The target is a YdhG-like domain-containing protein from Microbacterium.

Target sequence: MGTIDDYLTDLDAADRAVIDRVYAIATEEVPDAEQGKGYGMPALVLAGKPLLSVMRAKKHIGVYPFSPEAVAAVAGLLDGHPDISVDKGTIRFQPEHPLPEDAVRALVRARVAQIDAA

Starting minibinder sequence: DAELFREQLQRAKSMLKFREDVDIEEMEGFLDFAKDMIETFSEEEQKELRKDLEELEAFFKEFAQ

All structures and binding effects here are computed, and none has been tested at the bench.

## Variant 1: positions 26 and 40

For Glu26 to His with Thr40 to Trp, both in the binder's second helix, predicted binding is lower than for the starting design, which remains the incumbent.

Glu26 hydrogen-bonds to target Tyr39 and forms a salt bridge with target Arg111. Histidine still rests against target Tyr39 and Pro50 but makes neither polar link. Trp40 adds target Arg56 to the Ala57 and Lys58 that threonine already touches. Losing the acid may outweigh that extra surface, though the swaps cannot be separated.

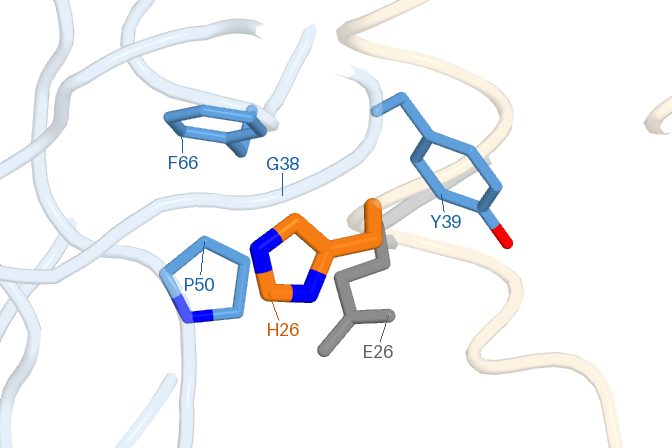
Glu26 to His, with the old binder overlaid on the new pose, the old side chain gray, the new one orange, and target Tyr39, Pro50 and Phe66 blue. Throughout, dashed lines are the polar contacts of just the one model drawn; the text goes by what most predictions agree on, which may be fewer bonds.

## Variant 2: positions 28 and 29

Glu28 to Asp with Gly29 to Ala, in the binder's second helix: strongly unfavorable in the prediction.

The shorter acid keeps the salt bridge to target Lys88 but leaves target Pro68. Alanine presses on target Phe66, which glycine only grazes, and binder Glu25 loses its hydrogen bonds to target Ser67 and Glu69. Either swap could be nudging this end of the helix out of place.

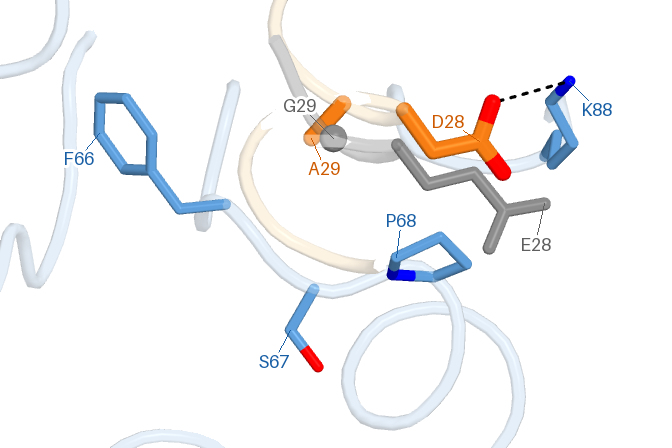
Glu28 to Asp and Gly29 to Ala beside target Phe66, Ser67, Pro68 and Lys88.

## Variant 3: positions 25 and 30

According to the prediction, the variant with Glu25 to Leu and Phe30 to Leu, both in the second helix, binds far worse than the incumbent.

Binder Glu25 hydrogen-bonds to target Ser67 and the backbone of target Glu69, at the start of a helix. Leucine has no polar group to offer there and scarcely meets the surface. Leu30 still touches target Tyr39, but without an aromatic ring. Both changes may contribute.

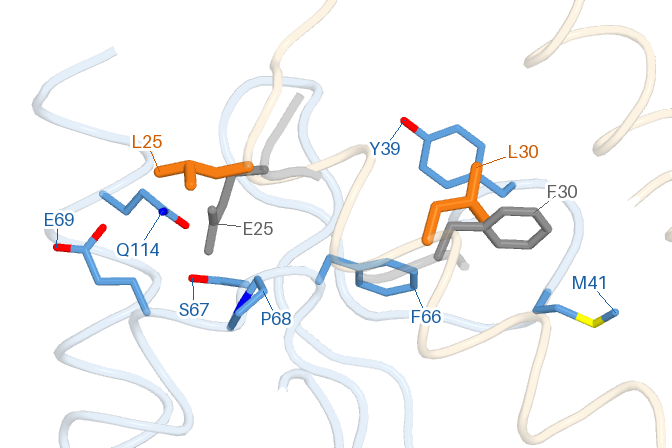
Glu25 to Leu and Phe30 to Leu with target Tyr39, Met41, Ser67 and Glu69.

## Variant 4: position 30

The single swap Phe30 to Trp in the binder sharply weakens predicted binding.

Phenylalanine lies against target Tyr39. With tryptophan the binder cannot be placed reliably, so there are no new contacts to read. The larger ring may not fit the available space.

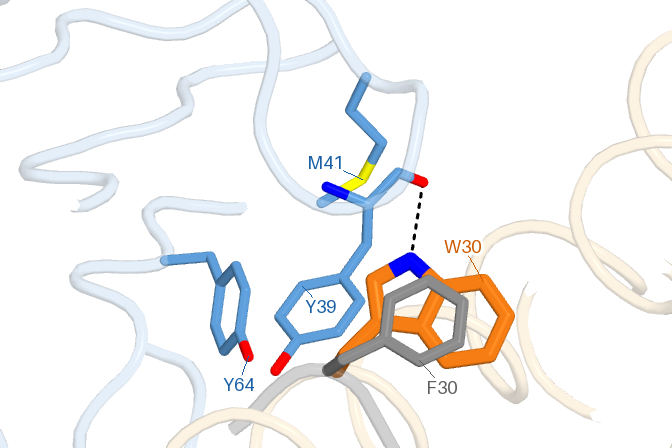
Phe30 to Trp near target Tyr39, Met41 and Tyr64.

## Variant 5: positions 32 and 39

The sequence containing Asp32 to Gln and Glu39 to Ser, further along the second helix, is predicted to bind more loosely.

Glutamine touches target Lys88 and Gly89 but drops aspartate's hydrogen bond to the Gly89 backbone. Binder Ser39 gains a backbone hydrogen bond to target Lys58, while binder Met37 leaves target Met55 and Tyr64. A short acid may suit the Gly89 loop best, although the pairing leaves the cause open.

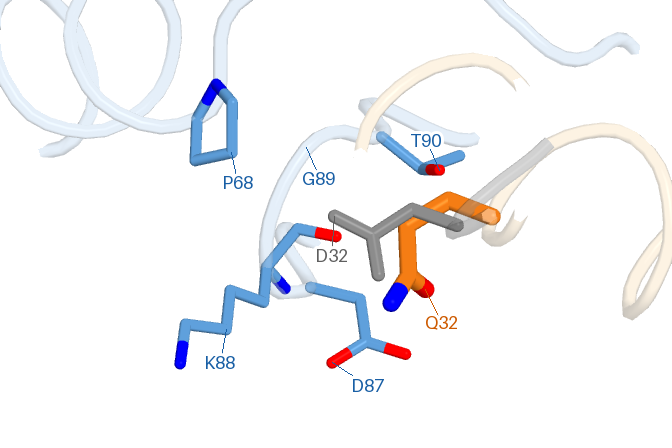
Asp32 to Gln beside target Asp87, Lys88, Gly89 and Thr90.

## Variant 6: positions 30 and 36

For binder Phe30 to Met with Asp36 to Glu, computed binding is much lower.

Asp36, in the second helix, hydrogen-bonds to target His60 and Tyr64 and pairs with target Arg92. The variant yields no dependable complex. A longer acid could overshoot these partners, and flexible methionine could be a poor substitute for the ring at position 30.

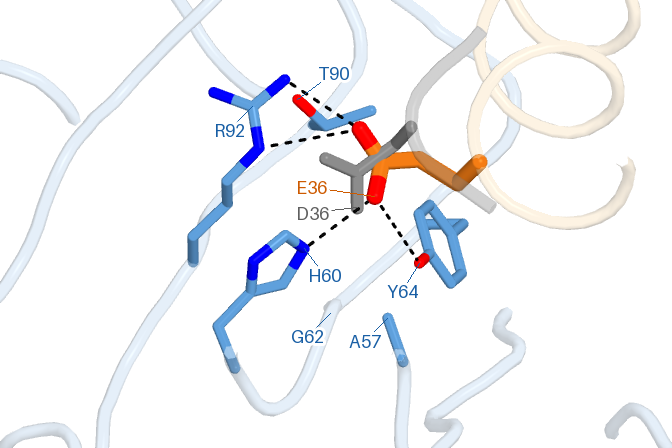
Asp36 to Glu among target His60, Tyr64, Thr90 and Arg92.

## Variant 7: positions 25 and 40

Binder Glu25 to Gln with Thr40 to Leu: essentially no predicted effect. The starting design stays the incumbent.

Glutamine keeps the hydrogen bonds to target Ser67 and the Glu69 backbone, and replaces a like-charge encounter with Glu69 by another hydrogen bond. Leu40 covers target Ala57 and Lys58 as threonine does. Losses elsewhere, including the bond from binder Glu26 to target Tyr39, may offset any benefit.

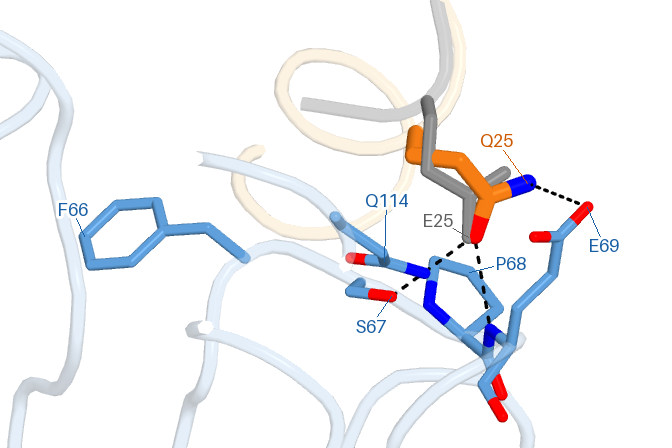
Glu25 to Gln beside target Ser67, Pro68 and Glu69.

## Variant 8: positions 25 and 26

According to the prediction, the binder with Glu25 to Asp and Glu26 to Ala binds far worse than the incumbent.

No trustworthy bound arrangement emerges. Alanine cannot supply Glu26's links to target Tyr39 and Arg111, and Asp25 may be too short to reach target Ser67, so neighboring anchors may fail together.

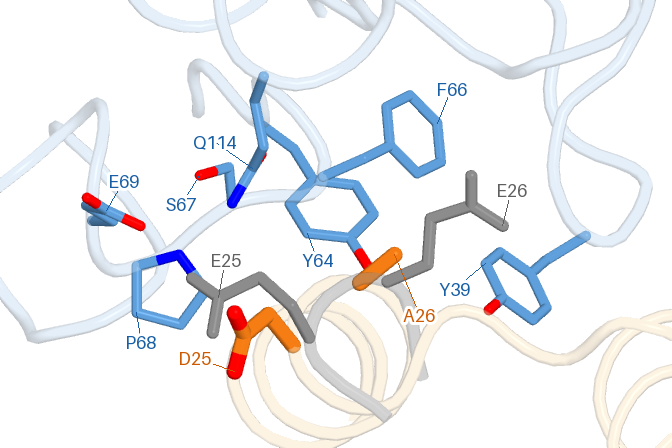
Glu25 to Asp and Glu26 to Ala with target Tyr39, Phe66, Ser67 and Glu69.

## Variant 9: position 25

The aromatic swap Glu25 to Tyr in the binder weakens predicted binding.

Tyrosine only brushes the target from Phe66 to Glu69, and glutamate's hydrogen bonds disappear. Because this swap comes alone, it supports the idea that the site prefers a slender polar side chain to a bulky ring.

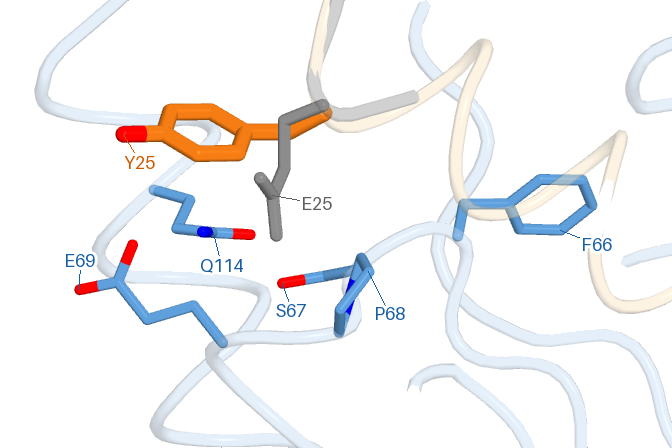
Glu25 to Tyr near target Ser67, Pro68, Glu69 and Gln114.

## Variant 10: positions 12 and 36

The sequence containing Ala12 to Ser and Asp36 to Gln is expected to bind much more loosely.

Its placement on the target is uncertain. Binder Ala12, in the first helix, makes only glancing contact with target Tyr39, so suspicion falls on position 36. Glutamine is longer than aspartate and lacks the charge to pair with target Arg92, but its effect is not isolated.

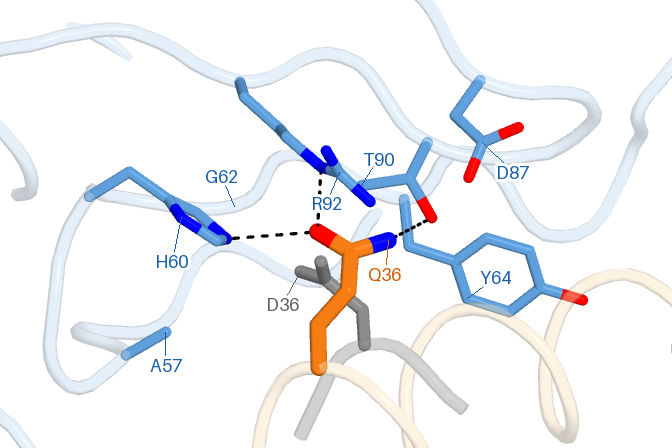
Asp36 to Gln among target His60, Tyr64, Thr90 and Arg92.

## Variant 11: positions 25 and 33

For Glu25 to Gln with Phe33 to Tyr, both in the binder's second helix, predicted binding is higher. This variant becomes the incumbent.

Gln25 preserves the hydrogen bonds to target Ser67 and the Glu69 backbone while removing a negative charge beside Glu69. Tyr33 sits on target Met41, Met55 and Tyr64, as phenylalanine does. Gln25 brings no net gain alongside Leu40 in variant 7, which hints that tyrosine contributes, although its hydroxyl shows no bond to the target.

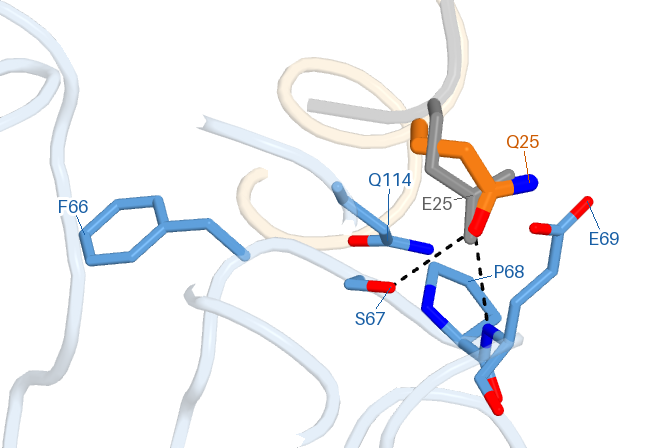
Glu25 to Gln with target Ser67, Pro68, Glu69 and Gln114.

## Variant 12: positions 25 and 32

Binder Gln25 to Ile with Asp32 to Thr: strongly unfavorable for modeled binding.

Isoleucine touches target Ser67 but cannot reproduce glutamine's hydrogen bonds. Threonine lies against target Gly89 and Thr90 without aspartate's bond to the Gly89 backbone. Both residues also branch close to the main chain, which helices generally disfavor, so lost bonds and helix strain are both plausible causes.

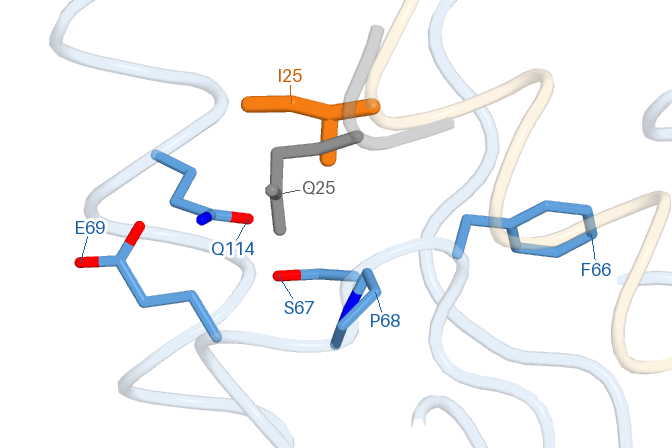
Gln25 to Ile beside target Ser67, Pro68 and Glu69.

## Variant 13: position 29

According to the prediction, the Gly29 to Ser variant binds better than the incumbent. Ser29 is carried forward with Gln25 and Tyr33.

Where glycine hardly reaches the target, serine hydrogen-bonds to the backbones of target Phe66, Ser67 and Gly89, bridging two loops. Binder Glu26 also regains its bond to target Tyr39, and binder Gln25 finds target Gln114. A small hydroxyl seems well matched to this gap lined with backbone groups. The alanine in variant 2 offers no such group, though it comes with another swap.

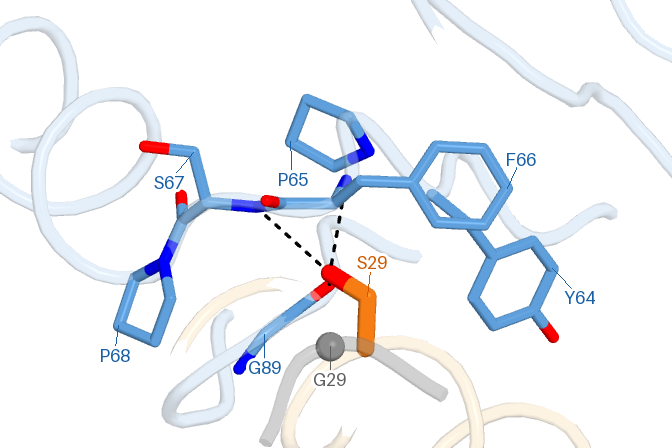
Gly29 to Ser among target Tyr64, Phe66, Ser67 and Gly89.

## Variant 14: position 26

The charge-preserving swap Glu26 to Asp in the binder greatly weakens predicted binding.

Aspartate retains the salt bridge to target Arg111 but loses the hydrogen bond to target Tyr39 and the contact with target Pro50 and Phe66. Binder Gln25 and Ser29 also give up bonds to the target backbone. Charge alone appears insufficient, and glutamate's reach probably lets it serve all these partners at once.

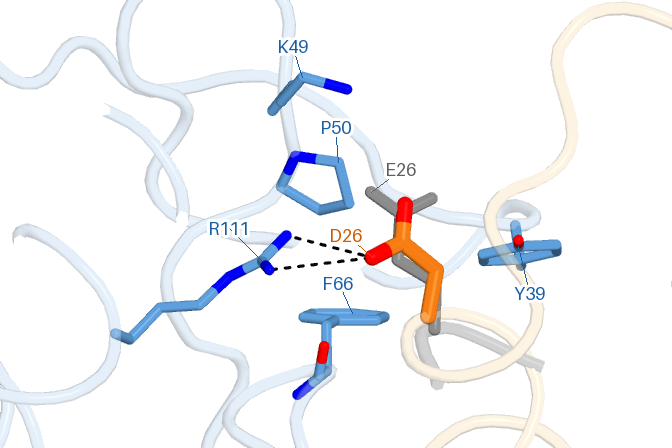
Glu26 to Asp with target Tyr39, Pro50, Phe66 and Arg111.

## Variant 15: positions 12 and 59

The sequence containing Ala12 to Thr in the first helix and Phe59 to Leu in the third is predicted to bind more tightly. Both swaps join the incumbent.

Thr12 only skims target Tyr39, and position 59 has no lasting target contact before or after, so direct contacts do not explain the gain. Elsewhere, the backbone of binder Asp23 bonds to target Tyr39 and binder Phe30 reaches target Met41, while some other hydrogen bonds lapse. The helices may settle differently, but neither swap can be credited alone.

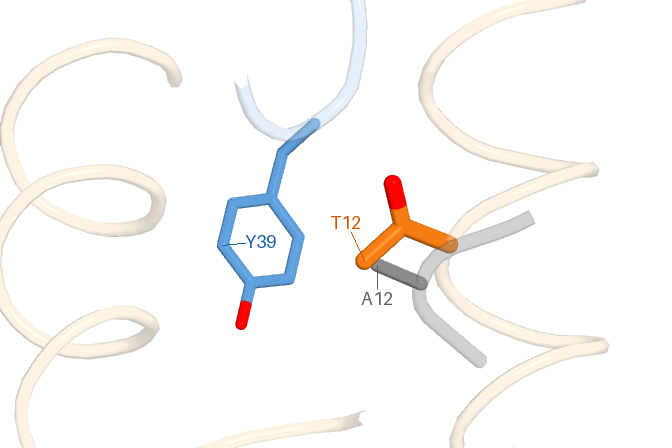
Ala12 to Thr near target Tyr39.

## Variant 16: position 33

For binder Tyr33 to Phe, computed binding is lower, and the incumbent keeps tyrosine.

Both rings contact target Met41, Met55 and Tyr64. With phenylalanine, however, binder Met15 and Asp23 lose their contacts with target Tyr39, and binder Phe30 leaves target Met41. This reversal isolates a benefit of tyrosine, perhaps through how it seats the binder, since the ring's own partners do not change.

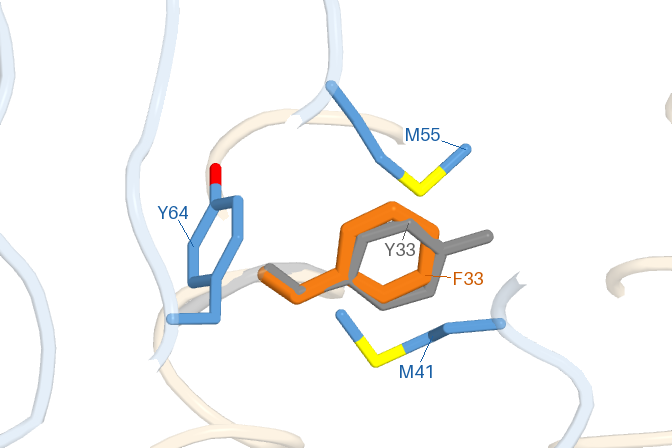
Tyr33 to Phe against target Met41, Met55 and Tyr64.

## The resulting design

The best design is variant 15, predicted to bind far better than the start. It carries Ala12 to Thr, Glu25 to Gln, Gly29 to Ser, Phe33 to Tyr and Phe59 to Leu.

Final sequence: DAELFREQLQRTKSMLKFREDVDIQEMESFLDYAKDMIETFSEEEQKELRKDLEELEALFKEFAQ

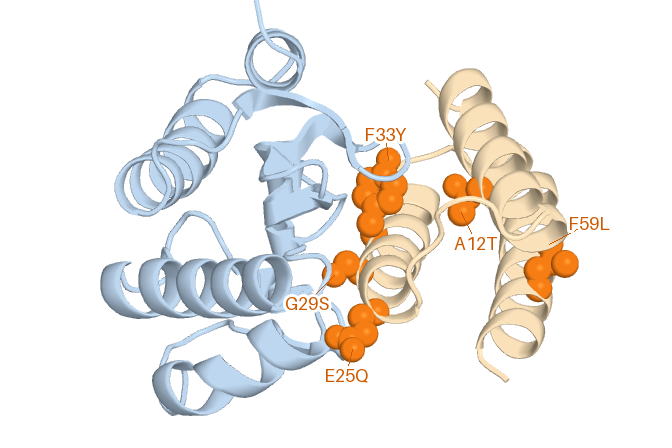
The final complex, with the target pale blue, the binder pale orange, and side chains that differ from the start as orange spheres.

## What the target wants

The predictions favor an interface carried by the binder's second helix, with polar side chains of the proper reach. Position 25 suits glutamine or glutamate near target Ser67 and Glu69. Position 26 favors glutamate, spanning target Tyr39 and Arg111, and position 29 favors serine, bonding to the backbones of target Phe66 and Gly89. Aspartate looks best at 32, beside target Gly89, and at 36, among target His60, Tyr64 and Arg92, though that evidence comes from paired swaps.

Between these polar anchors, the predictions favor aromatic rings: phenylalanine at 30 against target Tyr39 and Met41, and tyrosine at 33 on target Met41, Met55 and Tyr64. Binder Thr12 and Leu59 are favored as a pair, and position 40 appears to tolerate leucine.

The changes to avoid, by these predictions, are hydrophobic or aromatic residues at 25, a shorter side chain at 26, tryptophan at 30 and probably anything longer at 36. Even a swap that preserves charge can carry a large predicted cost when it changes the side chain's length.